Scientist: The target is the ArnR1-like winged helix-turn-helix domain-containing protein from a Nitrososphaerota archaeon.

Target sequence: MTAVVVAKNLVGRGNRGYLEIIQTILSVCTEGVLKTHVMFKCNLNSSQVQQYLEYLVDRGLLEKERKAYSSKTSYLTSERGRRYMRAYKEVVEMLRDRKDVSFASPVL

Starting minibinder: DEEEEEEEEEEEYEEDPRLLYQFAREFLEAIKRFLRRLKDPEERRRRVRALLKLFEELASLLVDPGHRERWRELFEKFRKLFEELAREERRQ

Structure prediction before any mutation:
């Protein structure tokens, strides 16, 4: 699993952008979840999810957890992953038109 | 896995430049649309600076640290475009 496949799938794949998919995965993994939970929550097939998870672990945004009692691997969002999430949320908030603050919003 | 094509493999092996270009393009388009809605030059300049900082943070988290110099060059080009957009809105 390499950056090659991730790059192809991340370049405008589907209706979601690369950054949004990463944000969703990191959000789901804040409690430490299995790959199958990520698949369901992010609406990604097994191959796509595996590629994102490996990429995010490689970049240090996710950490693998292997519990002694289970052969299952869970994925937990790291502190670096939380930095990504905060930055992404700020970008989205800064760029979004808020309906409930259209008068008082300093951004229009 | 042999699904990668040789041309795509060369591009991706060279420090994920395609990821950065796609990331930067999507980001730039959203920012251009947003900045054109701001009429106050001071506020527009403030927002551009904040967005550039956030863009740099996101890129630094996604990019392999070993290729940081090449990303810096691309980032400086991106910064120049952002600053030009912040200044150039004919509503001054």
């Amino acid at each position: 699993m390499t950056a090659v496949v991730v790059a192809k799938n991340l370049v405008g794949r589907g209706n979601r952008g690369y950054l949004e998919i990463i944000q969703t995965i990191l959000s789901v993994c804040t409690e430490g979840v299995l790959k199958t939970h990520v698949m369901f929550k992010c609406n990604l097939n097994s191959s796509q999810v595996q590629q994102y998870l490996e990429y995010l672990v490689d970049r240090g945004l996710l950490e693998k957890e292997r519990k002694a009692y289970s052969s299952k691997t869970s994925y937990l969002t790291s502190e670096r992953g939380r930095r990504y999430m905060r930055a992404y949320k700020e970008v989205v908030e800064m760029l979004r038109d808020r309906k409930d603050v259209s008068f008082a919003s300093p951004v229009l | 896995d042999e699904e990668e094509e040789e041309e795509e493999e060369e591009e991706e092996y060279e420090e994920d430049p395609r990821l950065l270009y796609q990331f930067a393009r999507e980001f730039l388009e959203a920012i251009k649309r947003f900045l054109r809605r701001l009429k106050d030059p001071e506020e527009r300049r403030r927002r551009v600076r904040a967005l550039l900082k956030l863009f740099e943070e996101l890129a630094s988290l996604l990019v392999d640290p070993g290729h940081r110099e090449r990303w810096r060059e691309l980032f400086e080009k991106f910064r120049k475009l952002f600053e030009e957009l912040a200044r150039e809105e004919r509503r001054q």

All structures and verdicts on binding here come from prediction, not measurement.

The first trial makes F34→L and L62→E in the binder. What happens?

Colleague: It scores far below the starting design, which remains the running best. Binder F34 lay against target M94 and L95, while binder L62 packed against target Y55 and Y84 and made backbone hydrogen bonds to Y55 and R59. The variant has no reliable pose. Burying a charged glutamate among those tyrosines is plausibly costly, though this trial cannot separate the edits.

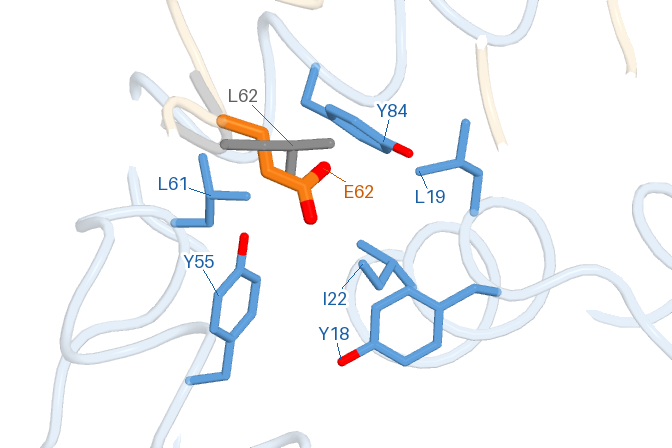
Binder edit L62→E near target Y55 and Y84, with the old side chain gray, the new one orange and target residues blue. These views use one predicted model apiece and draw its polar contacts as dashes; the description keeps to bonds found in a majority of the models.

Scientist: What about A30→I, L38→Y and E57→F?

Colleague: Predicted affinity is higher, and all three edits enter the running best. In the binder's first helix, I30 rests on target L95, which alanine only grazed. Loop residue Y38 reaches target R98, where leucine had no steady partner. In the second helix, F57 trades a salt bridge with target R83 for packing against R83 and A87. Added nonpolar contact may explain the gain, but the pose also shifts, and no single edit can take the credit.

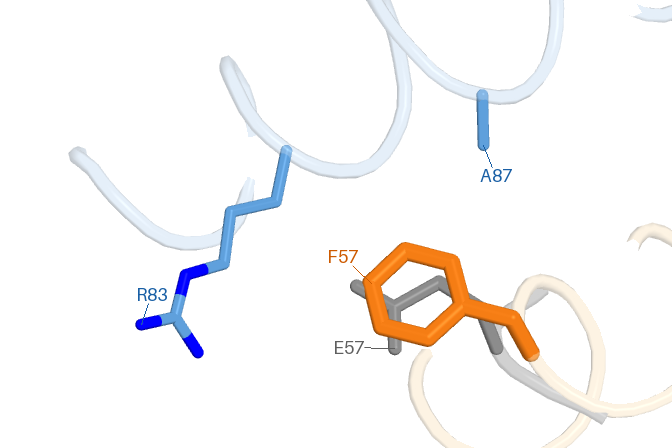
Binder edit E57→F beside target R83 and A87.

Scientist: On that design, how do Q22→L and E26→T fare?

Colleague: They score below the running best and are dropped. Binder E26 lay along target G17, Y18 and L19, hydrogen bonding to the backbone of the latter two. Threonine loses all of this and merely brushes target L108. Binder position 22 moves from target Y18 to A7 and V11. A carboxylate suits exposed backbone amides at the start of a helix, so losing it is a likely cost.

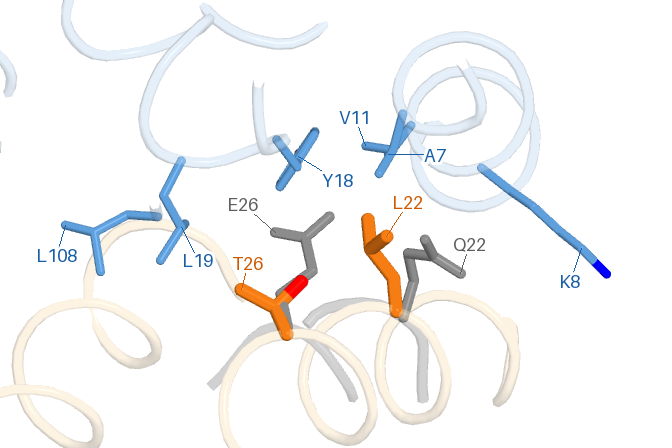
Binder edits E26→T and Q22→L with target A7, V11, Y18 and L19, the old binder overlaid on the new pose.

Scientist: And E12→D with F34→H?

Colleague: That pair is computed to be unfavorable and is not kept. Binder loop position 12 has no steady contact either way, and H34 still touches target L95. The binder shifts, its Y13 and L62 losing their packing against target Y55. Polar histidine may be a poorer partner for leucine than phenylalanine is.

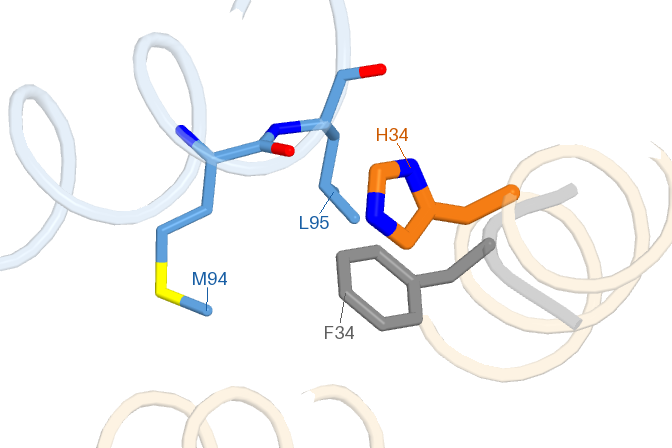
Binder edit F34→H beside target M94 and L95.

Scientist: What comes of E26→H and L61→I?

Colleague: Predicted affinity is far lower, so the running best stands. No dependable pose emerges. Histidine is unlikely to reproduce the hydrogen bonds of binder E26. Binder L61 had packed against target R83 and Y84, with a backbone hydrogen bond to R80, and isoleucine, which branches nearer the backbone, may fit there less well. Either edit could be responsible.

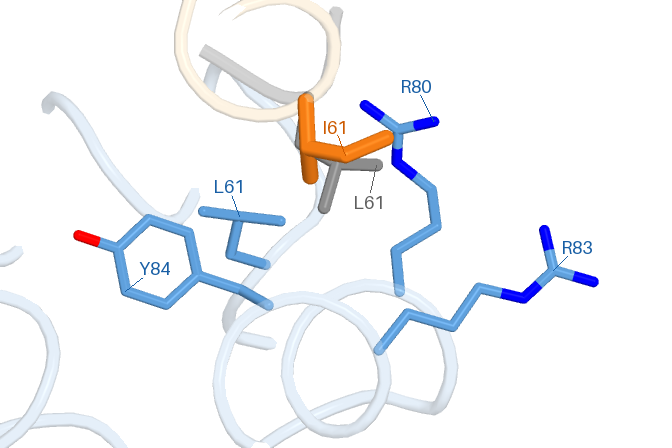
Binder edit L61→I near target R80, R83 and Y84, the variant overlaid on the earlier pose.

Scientist: Suppose the edits are E11→P and L19→E.

Colleague: The variant scores below the running best and is set aside. Binder position 11 has no steady partner before or after. Binder L19 spanned target Y18 and Y55, whereas glutamate keeps only Y18, and binder Y13 also leaves Y55. Those aromatic rings probably prefer a nonpolar neighbor, although proline could also alter the binder's loop.

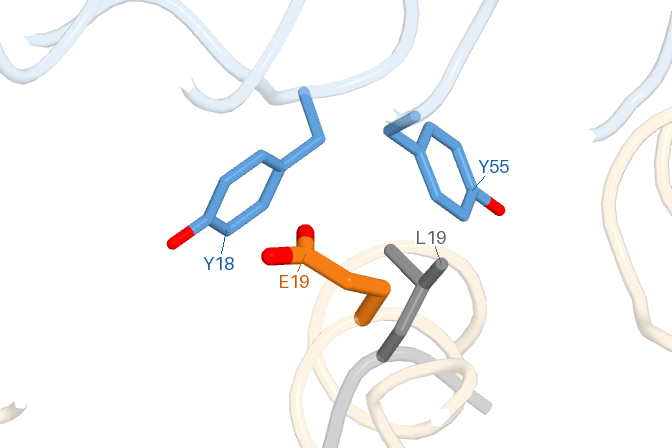
Binder edit L19→E with target Y18 and Y55.

Scientist: How about E12→D, E26→Y and F57→V together?

Colleague: Predicted affinity is lower, and none is retained. Binder D12 makes no steady contact. Binder Y26 touches target L19 but lacks glutamate's hydrogen bonds, while the smaller V57 keeps target A87 and loses R83. Both losses could matter: a ring is no substitute for a carboxylate, and valine has less reach than phenylalanine.

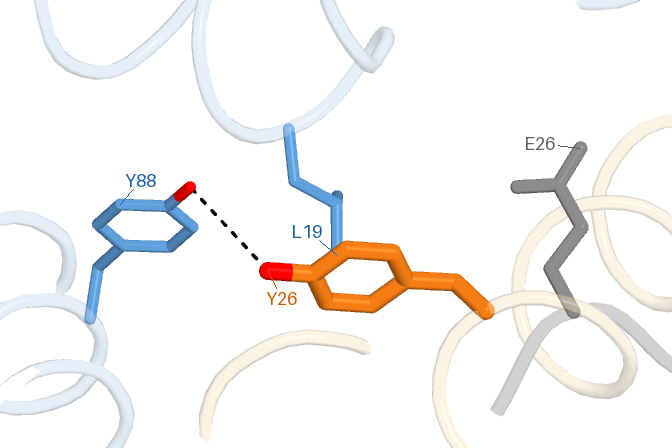
Binder edit E26→Y with target L19 and Y88, the old binder overlaid on the new pose.

Scientist: What do Y13→T and L62→V do?

Colleague: They are computed to be strongly unfavorable and are discarded. Binder loop residue Y13 leaned on target Y55, and threonine finds no lasting partner. Binder V62 still meets target Y55 and Y84 and adds I22, but the backbone hydrogen bond to R59 is gone. This suggests that shape matters around target Y55, beyond simply being hydrophobic.

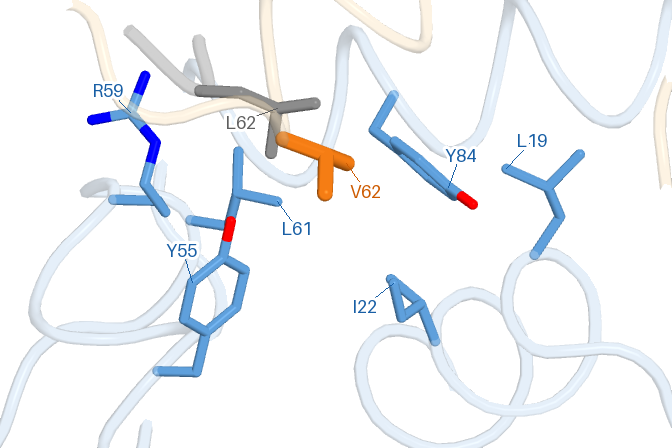
Binder edit L62→V among target I22, Y55, R59 and Y84.

Scientist: Take Q22→V, F57→Y and L61→W. Where does that land?

Colleague: Far below the running best, which is unchanged. Binder V22 stays on target Y18. Binder Y57 keeps target A87 but swaps R83 for V107. The tryptophan packs against the target's L61, R80, R83 and Y84, yet the backbone hydrogen bond to R80 disappears, as does the one between binder L62 and target R59. The extra bulk may push this end of the helix out of place.

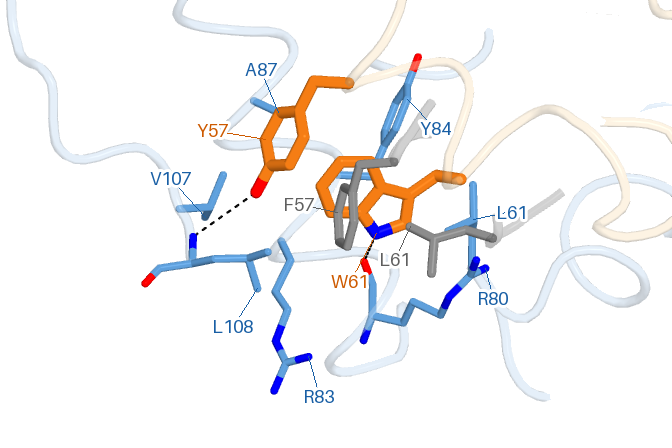
Binder edits L61→W and F57→Y with target R80, R83, Y84, A87 and V107.

Scientist: And I30→T, F57→V and L62→Y?

Colleague: Predicted affinity is much lower, and the edits are dropped. The pose is too uncertain to read new contacts. Threonine and valine reduce the nonpolar surface that faced target L95, R83 and A87, and a tyrosine may crowd target Y55 and Y84, but these are only inferences.

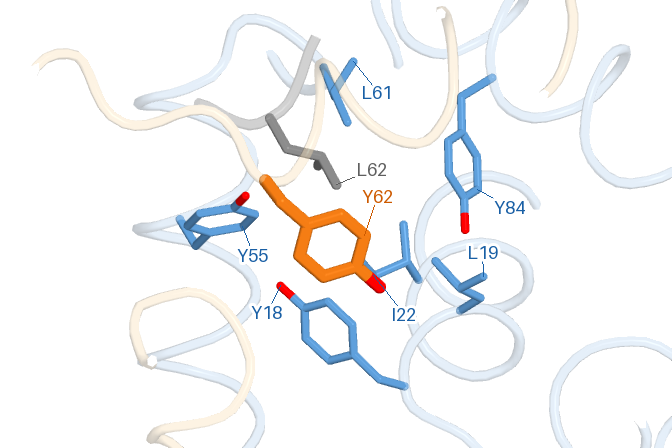
Binder edit L62→Y near target I22, Y55 and Y84.

Scientist: What is the result of R37→Y with L62→N?

Colleague: It scores far below the running best and is not kept. Again there is no trustworthy pose. Binder R37 had hydrogen bonded to the backbone of target L95 and lain against R98. Tyrosine may disrupt that, while asparagine at binder position 62 would put a polar amide where leucine covered aromatic rings.

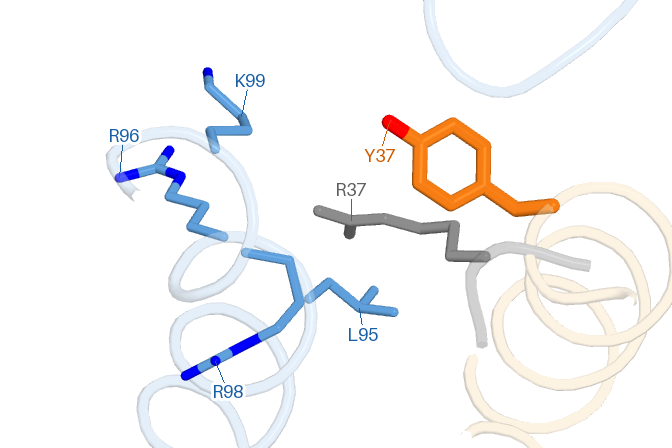
Binder edit R37→Y near target L95, R96 and R98, the variant overlaid on the earlier pose.

Scientist: How do A50→S and L58→Y compare?

Colleague: They are computed to be highly unfavorable, so both are left behind. Binder A50 sat against target M94, which serine hardly touches. Binder Y58 keeps leucine's contacts with target Y84 and A87, adds Y88 and V91, and hydrogen bonds to the backbone of A87 and Y88. More contacts need not mean a better fit. The pose shifts, binder L61 leaves target R83, and binder D64 nears the like-charged target D58, perhaps because the ring is too large.

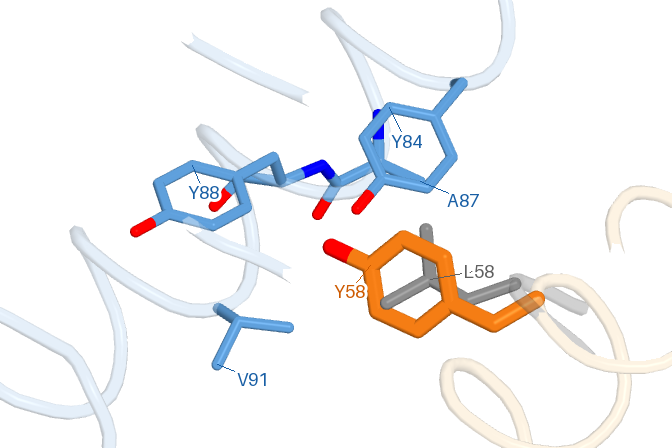
Binder edit L58→Y among target Y84, A87, Y88 and V91.

Scientist: What about L19→A, E26→R and R47→K?

Colleague: Predicted affinity is lower, and the running best holds. Binder A19 gives up target Y18 and Y55. Binder R26 touches target V11 in place of G17, Y18 and L19, consistent with arginine's side chain being unable to accept hydrogen bonds from the backbone. Binder position 47 only skims target M94 either way, so the other edits seem likelier causes.

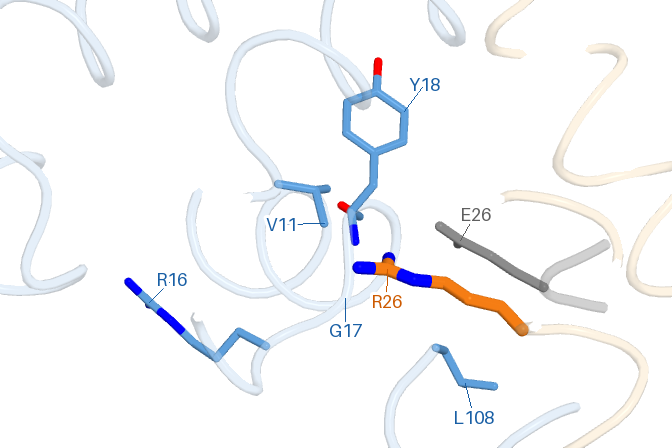
Binder edit E26→R with target V11, G17 and Y18, the old binder overlaid on the new pose.

Scientist: And if the second helix takes A50→L and L54→F?

Colleague: That design scores far below the running best and is discarded. Binder L50 still meets target M94, and F54 adds target A87 and M94 to leucine's contacts with E90 and V91. Elsewhere, binder Y13 loses target Y55 and binder L61 loses target R83. The larger side chains may wedge the helices out of their earlier alignment.

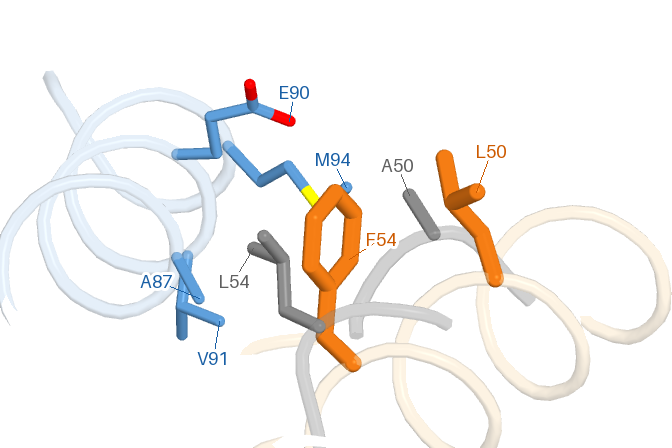
Binder edits L54→F and A50→L against target A87, E90, V91 and M94.

Scientist: What happens with Y13→F and L61→K?

Colleague: The pair is computed to be unfavorable and is not adopted. Binder F13 no longer holds target Y55. Binder K61 keeps target Y84 but loses R83 and the backbone hydrogen bond to R80, and it brings a positive charge close to that arginine. Repulsion is a plausible cost. Next door, binder L62 loses its packing against target Y55 and its hydrogen bond to R59.

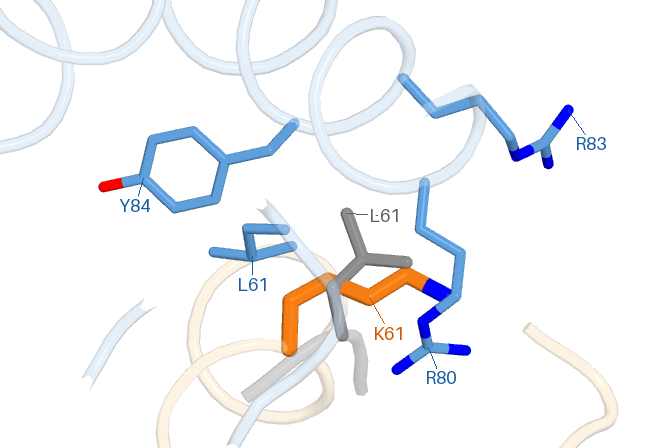
Binder edit L61→K near target R80, R83 and Y84.

Scientist: How do Q22→I and F34→L fare?

Colleague: They score above the running best, and both are carried forward. Binder I22 rests on target Y18 as glutamine did, and binder L34 on target L95 as phenylalanine did, so the contacts do not explain the gain. Isoleucine may offer the ring a better nonpolar surface, but neither edit is isolated. F34→L also appeared in the first trial, which points to L62→E as the likelier problem there, albeit on a different background.

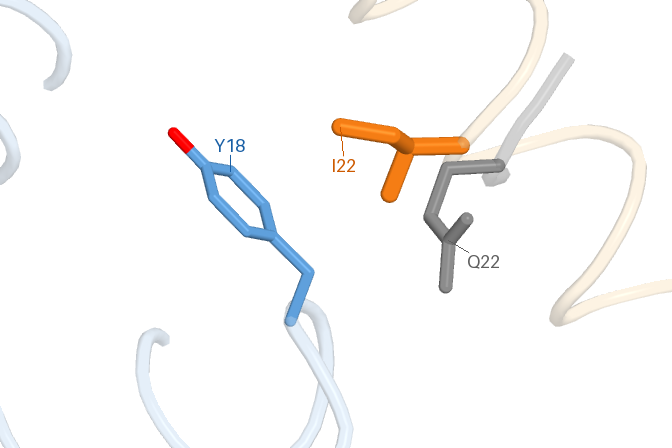
Binder edit Q22→I beside target Y18.

Scientist: From there, what about R25→K and R37→I?

Colleague: Predicted affinity is about the same, and the running best stays. Binder position 25 has no steady contact with either side chain. Binder I37 replaces arginine's hydrogen bonds to the backbone of target L95 and R96 with packing against L95, while binder Y38 gains a hydrogen bond to the backbone of target M94. These changes may roughly cancel.

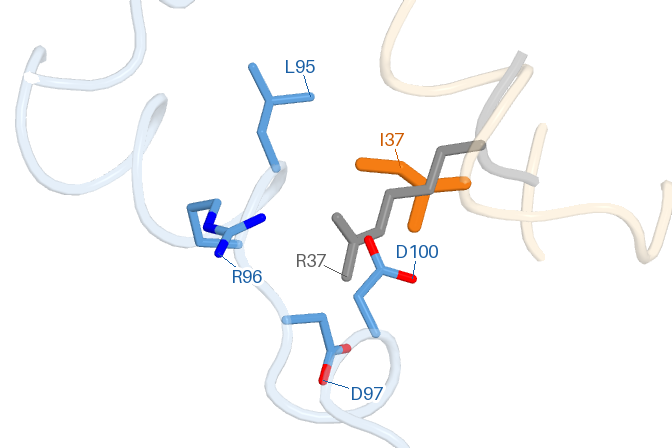
Binder edit R37→I near target L95, R96 and D97.

Scientist: Which design is best overall?

Colleague: The one carrying Q22→I, A30→I, F34→L, L38→Y and E57→F. It scores above the start, and its interface is predicted with confidence.

Final sequence: DEEEEEEEEEEEYEEDPRLLYIFAREFLEIIKRLLRRYKDPEERRRRVRALLKLFEFLASLLVDPGHRERWRELFEKFRKLFEELAREERRQ

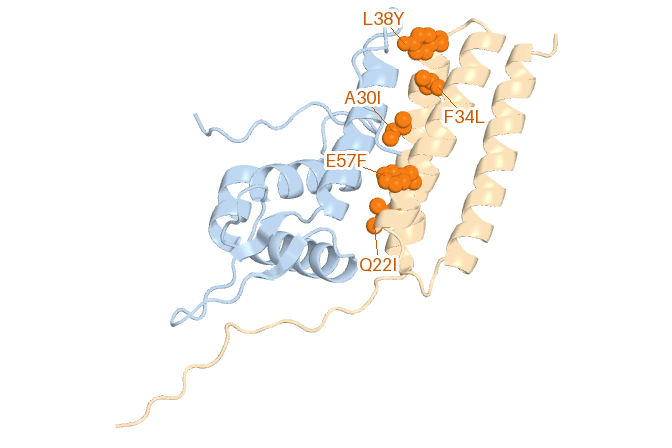
The whole final complex, with the target pale blue, the binder pale orange and side chains that differ from the start as orange spheres.

Scientist: So what does this target want from a binder?

Colleague: The predictions favor a closely fitted nonpolar face, though edits always came in groups, so each position's preference is inferred. On the binder's first helix, that means L19 and I22 against target Y18, F23 and F27 against target L19, and I30 and L34 against target V91 and L95. On the second, it means a small A50 against target M94, leucines at 51, 54 and 58 along the target helix from Y84 to M94, and F57 over target R83 and A87.

They also favor keeping binder E26 to hydrogen bond with the backbone of target Y18 and L19, binder Y13 beside target Y55, and leucines at binder positions 61 and 62 against target Y84, with L62 also holding target Y55 and R59. Every trial replacing binder E26, L61 or L62 has lower predicted affinity, whereas position 37 appears to accept arginine or isoleucine.

The predictions argue against polar or charged replacements on the nonpolar face, positive charge near target R80, and extra bulk around binder positions 54, 58 and 61, even when it adds contacts.